# Side-chain swaps in a nanobody against a Gorganvirus head-tail joining protein

The target was the head-tail joining protein from Gorganvirus, possibly a single domain of it: MSRKLSVLNGVTKAIAKTGELLTITRTTTVSDPDKPTLPGQTVVKSFDAMGYIYPKTFWDAGNSQVVSITMVIIDSTQCEFVTQPGDVITDGRGQSFKLLEAQHPRLEGDDMVYIHQVASV

The starting binder was this nanobody, numbered sequentially along its chain: DVQLQASGGGSVQAGGSLRLSCVASQNLSSKYLLGWYRQVPGSQRERVALIHGSPTRYAGSVEGRFTISRDNAKNSIYLQMNNLKPEDSAVYYCRAYYRNSYWGQGTQVTVSS

The predicted pose of the binder on its target:
Amino acid sequence: MSRKLSVLNGVTKAIAKTGELLTITRTTTVSDPDKPTLPGQTVVKSFDAMGYIYPKTFWDAGNSQVVSITMVIIDSTQCEFVTQPGDVITDGRGQSFKLLEAQHPRLEGDDMVYIHQVASV
Amino acid sequence: DVQLQASGGGSVQAGGSLRLSCVASQNLSSKYLLGWYRQVPGSQRERVALIHGSPTRYAGSVEGRFTISRDNAKNSIYLQMNNLKPEDSAVYYCRAYYRNSYWGQGTQVTVSS
């Protein structure tokens, strides 16, 4: 069994144990390039995947305080497209978060999970 | 390749119940995101119910009336549909997702008023 497959299975089991089903939504506007003055059409794509929303904290010794940001880790094996900044996740309670810059672990150049900082919508 | 066979559709009067079944050609382990979707002609296929291990999620229009479940020993997922309404009429598709989508062939549900 390859190391990638073994690590990925371990990560997906951990998210399944501690995570929740999230809905990931991407909204785009598609315009007809031959008719640029017409309003674009909105295309909405979405899928569901297991993920885990968690705080990430740092001790800021310079200011003697804890700094906290909100993160999400998403099981990449359930993603129909690669997540990107601007995508919106919605949890089971209907709370939404906008994905910010991607941060994901690399193992031999492959993504095992998608990790983003998020902001409340 | 995972092959899925959906069954259990039929005609029923409003307020009735149906149970859909979907049998997979291989074990549907906890890594698969499993679900039921439905489609009426001229519309996009819409999500009805999802299960991944224990967590479940339902479309708002079916919550409290439909229950998704799985039986790993039988390689099967089920959709128990109670208190059916005419707007539940559609072709129902089961789906298994792990890196790729695998779809069942669909089973027709018709609810008459």

Every structure here, and every gain, loss or tie in binding, was computed rather than measured.

Candidate 1. With Y97->S, in CDR3, the nanobody was predicted to bind worse than its parent, the starting design. The tyrosine had lain against target Q78, C79 and E80, where a helix gives way to a loop, and hydrogen-bonded to the C79 backbone. The serine variant had no reliable pose, perhaps because so small and polar a side chain covered too little of that surface.

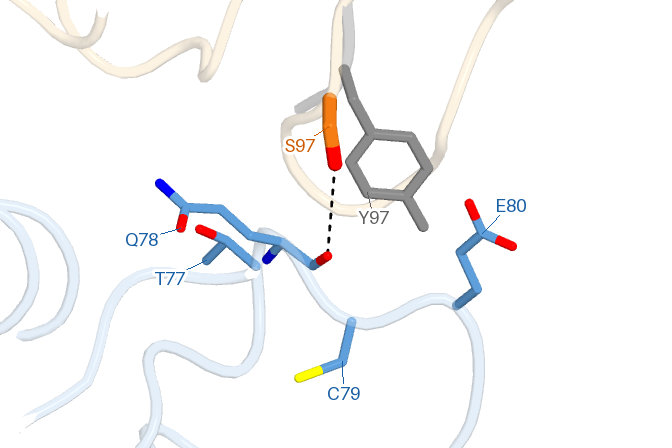
Y97->S is shown beside target T77, Q78, C79 and E80, with the old side chain gray, the new one orange and the target's residues blue. Here and below, any dashes link polar atoms that lie close in one sampled model; a bond that most other predictions lack is treated as absent in the text.

Candidate 2. K31->Y + L50->F + R57->F greatly reduced predicted binding. In CDR1, K31 had only grazed target Q78, while in CDR2, L50 had rested on target D48. Binder R57, also in CDR2, had packed against target L21 and hydrogen-bonded to T23 and the backbone of L21, T90 and D91, all strand residues. Phenylalanine cannot donate such bonds, which made that swap a suspect, but the variant could not be placed with confidence and any of the three might have contributed.

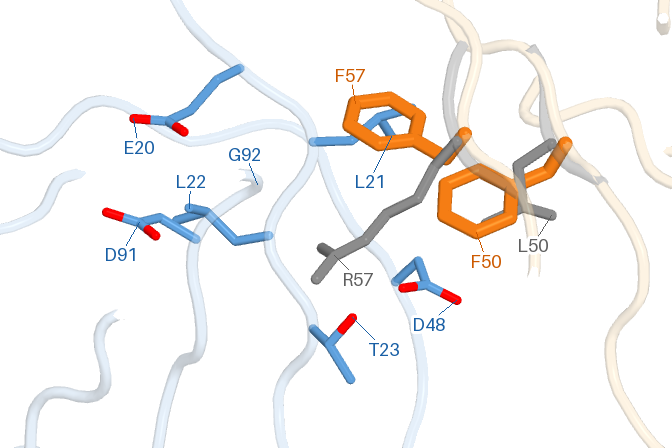
R57->F and L50->F are shown near target L21, T23, D48 and D91, with the variant laid onto the parent's pose.

Candidate 3. R99->Y, in CDR3, was predicted to bind worse. The arginine had leaned on the target's helical T77, and their backbones had shared a hydrogen bond. Tyrosine could in principle do both, so the old contacts did not explain the loss, and the new pose was too uncertain to help.

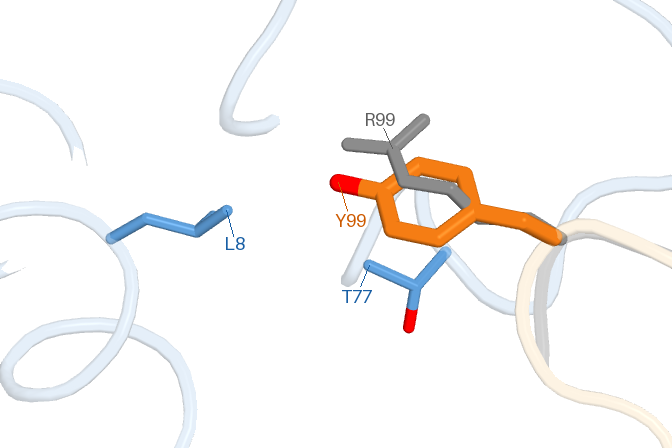
R99->Y is shown with target L8 and T77.

Candidate 4. After Y97->V, predicted binding was essentially unchanged, and the parent stayed. Valine still packed against target Q78, though it gave up the contacts with C79 and E80, including the backbone hydrogen bond. Set beside serine, this suggested that some nonpolar bulk against Q78 mattered more than tyrosine's hydroxyl.

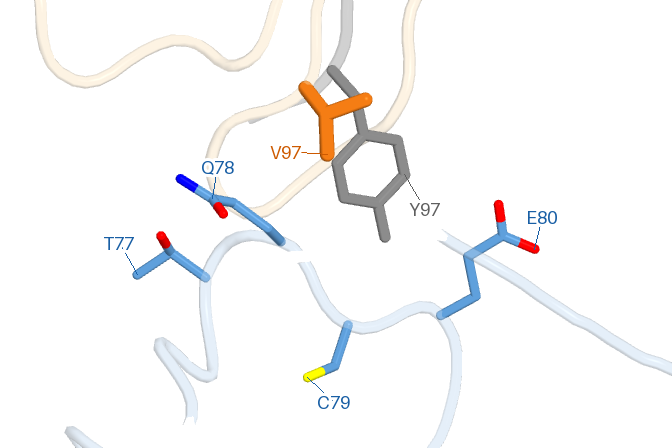
Y97->V is shown against target T77, Q78, C79 and E80.

Candidate 5. R99->G gave a design predicted to bind far worse, with no dependable pose. Glycine retains the backbone atoms that had bonded to target T77, but has no side chain to pack there and may have loosened CDR3. Size alone could not account for this position, since the bulky tyrosine had also lost ground.

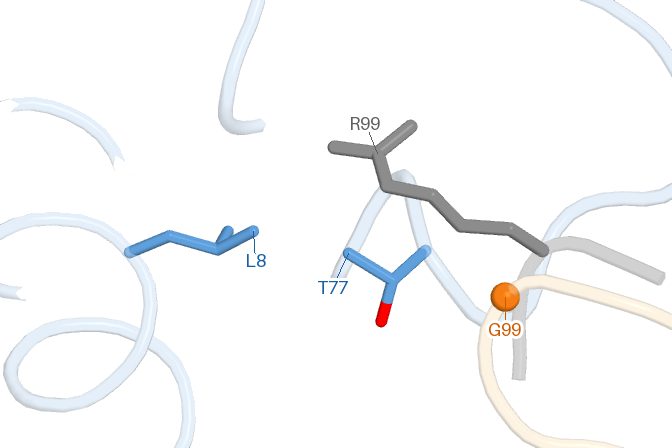
R99->G is shown near target L8 and T77.

Candidate 6. Y98->R, in CDR3, left predicted binding about level, so the swap was not kept. Tyrosine had packed against target T77, and arginine did likewise while adding a hydrogen bond to it. Either long side chain apparently served, and the extra bond brought no clear benefit.

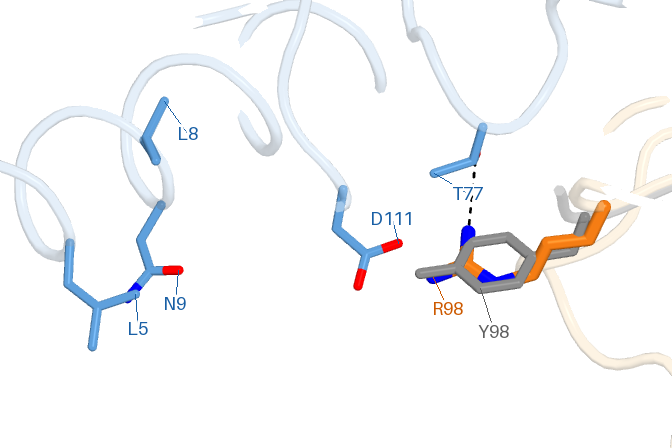
Y98->R is shown among target L5, L8, N9, T77 and D111.

Candidate 7. For L50->K, predicted binding fell sharply. Leucine had sat against target D48, so a positive charge might have seemed a natural partner, yet no convincing pose emerged. The binder's framework residue R47 already formed a salt bridge with D48, and a long, charged lysine may have crowded that arrangement.

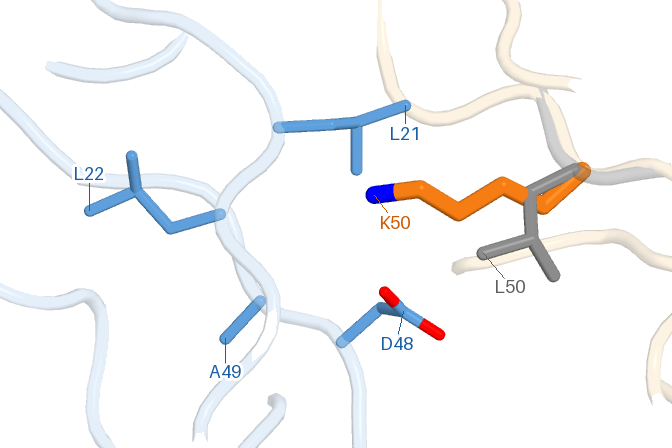
L50->K is shown near target L21, L22, D48 and A49, with the variant overlaid on the parent's pose.

Candidate 8. K31->L + L33->F + Y98->R was predicted to bind much worse, and its placement was uncertain. Binder K31 had been marginal to the interface, whereas its CDR1 neighbor L33 had fitted against target D48 and Q78. Because Y98->R had been neutral alone, suspicion fell on the CDR1 swaps. Phenylalanine may have been too large at 33, though it was not tested separately.

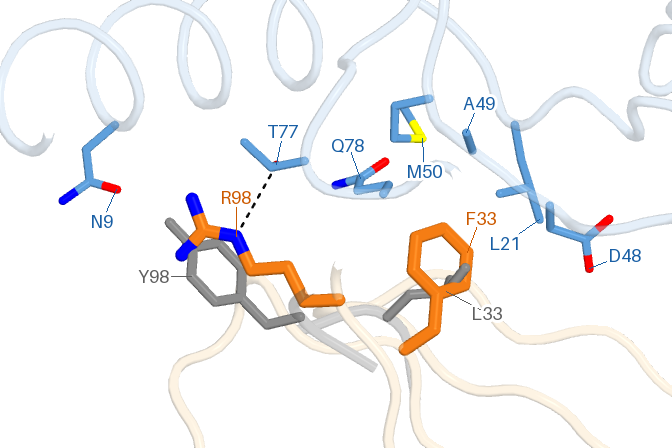
L33->F and Y98->R are shown with target D48, M50, T77 and Q78.

Candidate 9. With R57->D, predicted binding was severely reduced, and the complex had no trustworthy pose. Arginine's long side chain had reached target T23 and the backbone of L21, T90 and D91. Aspartate is short and cannot donate hydrogen bonds to backbone carbonyls, and its negative charge was probably unwelcome near target D48 and D91.

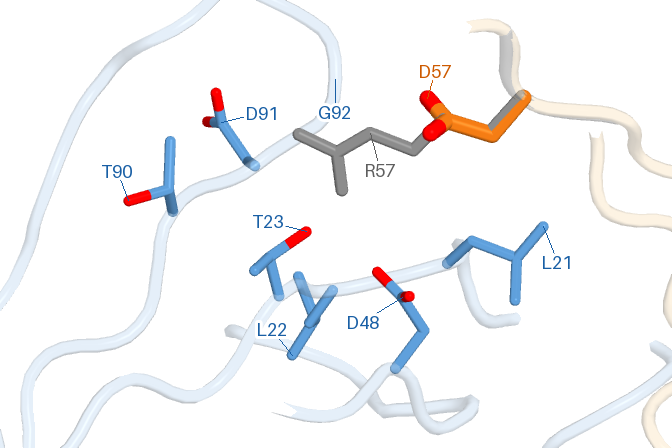
R57->D is shown near target L21, T23, D48, T90 and D91, with the variant superimposed on the parent's pose.

Candidate 10. H52->Y + R99->Y + N100->K was predicted to bind better and became the parent. In CDR2, histidine had packed against target M50 and Q78 and hydrogen-bonded to Q78. Tyrosine dropped that bond but kept the packing and extended it to A16, on a target helix. Binder Y99 held target T77 just as arginine had, and position 100 made no lasting contact before or after. Since R99->Y alone had been unfavorable, the larger ring at 52 was a plausible source of the gain, but the swaps were not separated.

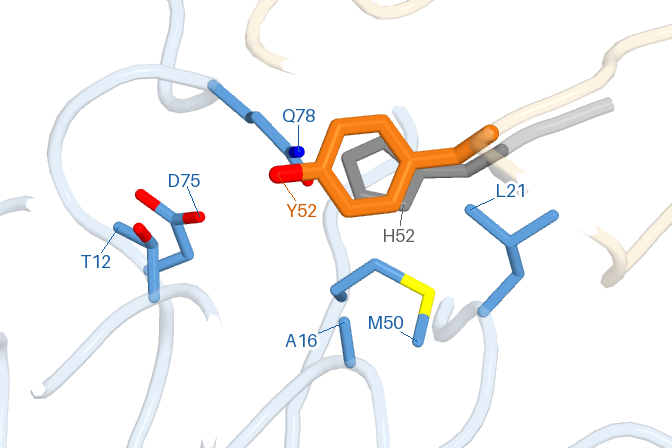
H52->Y is shown among target A16, L21, M50 and Q78.

Candidate 11. Y52->L made predicted binding much weaker than the new parent's. The tyrosine had spanned target A16, M50 and Q78, while the leucine variant found no well-defined pose. Being hydrophobic was evidently not enough. Histidine and tyrosine both offer a flat ring with a polar edge, which may have suited this partly nonpolar patch.

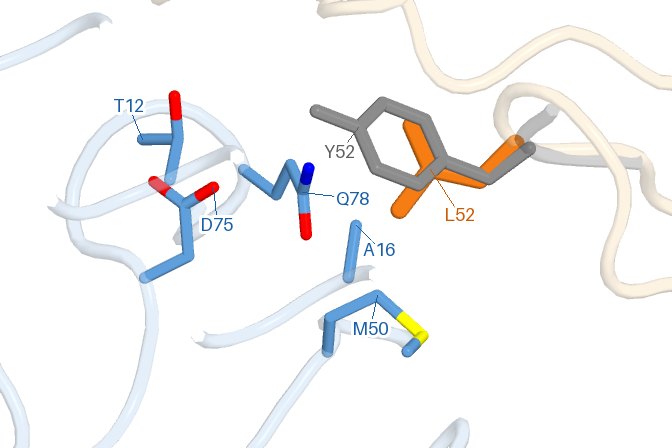
Y52->L is shown beside target T12, A16, M50, D75 and Q78.

Candidate 12. P55->K, in CDR2, improved predicted binding and was carried forward. In the parent, proline had only brushed target L21 and M50. Lysine packed against M50 and hydrogen-bonded to the backbone of G19, in a target loop, while binder R57 picked up a bond to the target's T90 backbone. Lysine probably suited the site because its hydrocarbon stem could lie on methionine while its amino group reached the loop.

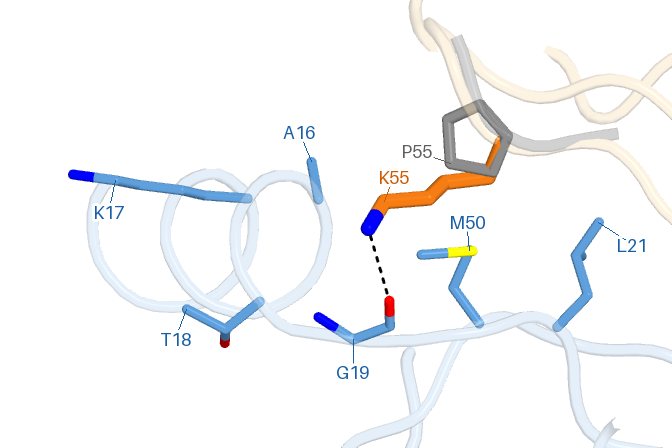
P55->K is shown with target A16, G19, L21 and M50.

Candidate 13. Y52->R + T56->D + R95->P was predicted to bind far worse, leaving no clear pose to inspect. The swaps removed the ring that had covered target A16 and M50, put a charge on a CDR2 residue that had scarcely met target L21, and took away the CDR3 arginine's salt bridge with target E80. Proline might also have distorted the base of CDR3. The loss could not be assigned to any one change.

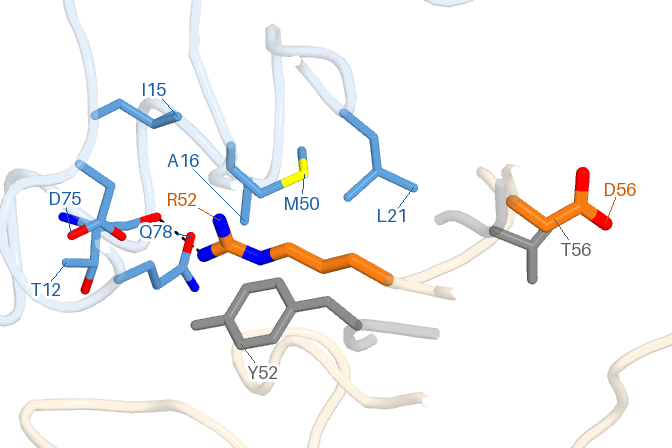
Y52->R and T56->D are shown near target A16, L21, M50 and Q78.

Candidate 14. Under L33->F + R57->Q, predicted binding dropped steeply, and the pose was again unreliable. Binder L33 had packed against target Q78, and R57 had bonded to target T23 and the backbone of L21 and T90. Glutamine can donate hydrogen bonds but lacks arginine's reach and charge. Both positions had figured in earlier large losses, so either swap could have been responsible.

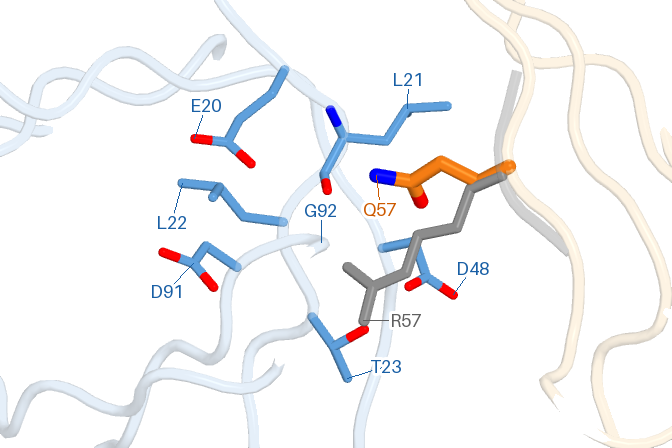
R57->Q is shown near target L21, T23, D48 and D91, with the variant placed on the parent's pose.

Candidate 15. R95->Q + Y98->S + Y99->T, all in CDR3, was predicted to bind much worse. Glutamine lost the salt bridge to target E80 and made no steady contact in its place. Serine hardly reached target T77, where tyrosine had packed, but threonine at 99 preserved both the packing and the backbone bond to T77. A bond gained between binder R57 and the target's D91 backbone did not compensate. The contacts pointed toward positions 95 and 98 without distinguishing between them.

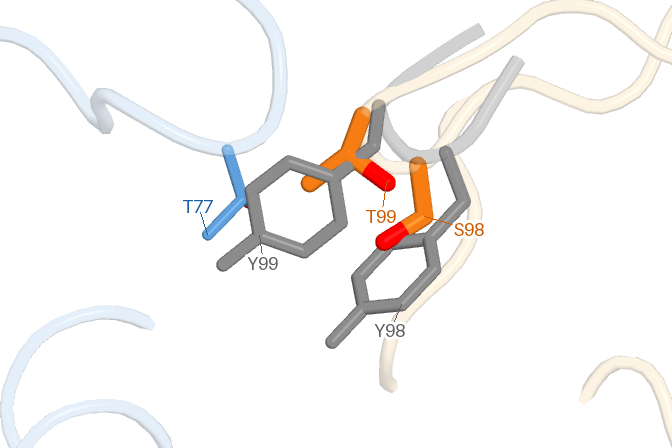
Y99->T and Y98->S are shown beside target T77.

Candidate 16. K55->R + T56->R + Y97->S reduced predicted binding by a wide margin. Arginine at 55 bonded to the backbone of target K17 as well as G19, but lost the packing on M50. Position 56 remained at the fringe of target L21. Serine only skimmed target T77 and Q78, where tyrosine had covered T77 through E80 and bonded to C79, and binder R57 lost its bond to target T90. The lost packing plausibly outweighed the new bond, consistent with the earlier result for Y97->S alone.

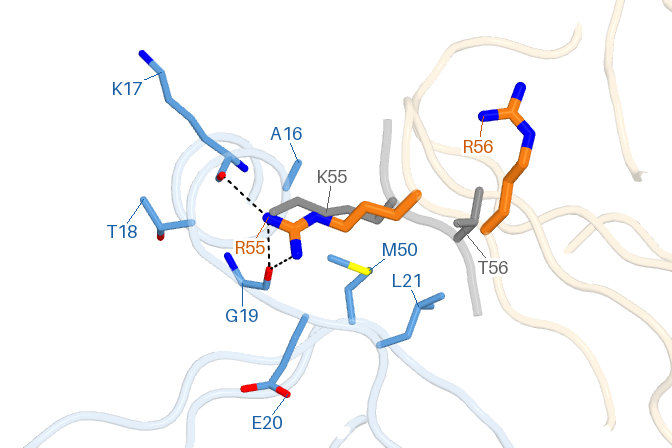
K55->R and T56->R are shown with target K17, G19, L21 and M50.

Candidate 17. L50->N + Y97->F was predicted to bind better, and both swaps were kept. Asparagine replaced leucine's packing on target D48 with a hydrogen bond, offering a compact, neutral donor where lysine had fared badly. Phenylalanine still covered target T77 through E80 without the bond to C79, supporting the idea that the hydroxyl was dispensable. Binder K55 gained packing on target L21, and R57 traded its bond to the L21 backbone for one to the D91 backbone. How the two swaps shared the credit was unknown.

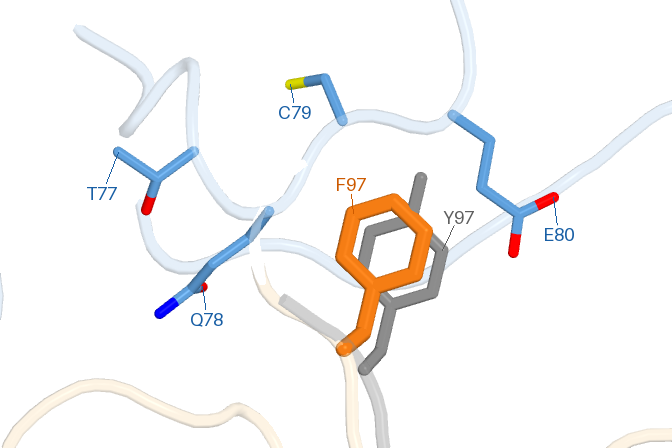
Y97->F is shown against target T77, Q78, C79 and E80.

That last candidate was the best overall. It carried L50->N + H52->Y + P55->K + Y97->F + R99->Y + N100->K, had a confidently modelled interface, and was predicted to bind far better than the starting design.

Its sequence was: DVQLQASGGGSVQAGGSLRLSCVASQNLSSKYLLGWYRQVPGSQRERVANIYGSKTRYAGSVEGRFTISRDNAKNSIYLQMNNLKPEDSAVYYCRAFYYKSYWGQGTQVTVSS

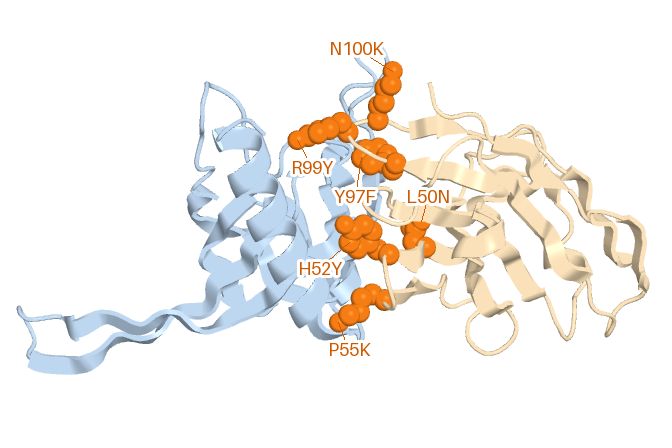
The whole final complex is shown with the target pale blue, the binder pale orange and the side chains that differ from the start as orange spheres.

Along the target's strands, the predictions favored arginine at binder position 57, bonding to target T23 and the T90 and D91 backbone. Target D48 was best served by salt bridges from binder R47 and R57, with a small, neutral donor at 50. Around target M50, the preferred binder had a tyrosine ring at 52 and a lysine at 55 reaching the G19 backbone, with leucine at 33 against target L21 and Q78.

Along target T77 to E80, the predictions favored nonpolar bulk at binder position 97, a long side chain at 98, a backbone bond from 99 to T77, and arginine at 95 to pair with E80. They argued against lysine at 50, leucine at 52, aspartate at 57, serine at 97 and glycine at 99. Tyrosine at 99 fared well only alongside other swaps, and every combination that enlarged L33 or replaced R57 or R95 was predicted to bind far worse. Added hydrogen bonds did not reliably help, and the favored designs made them while keeping the target's surface well covered.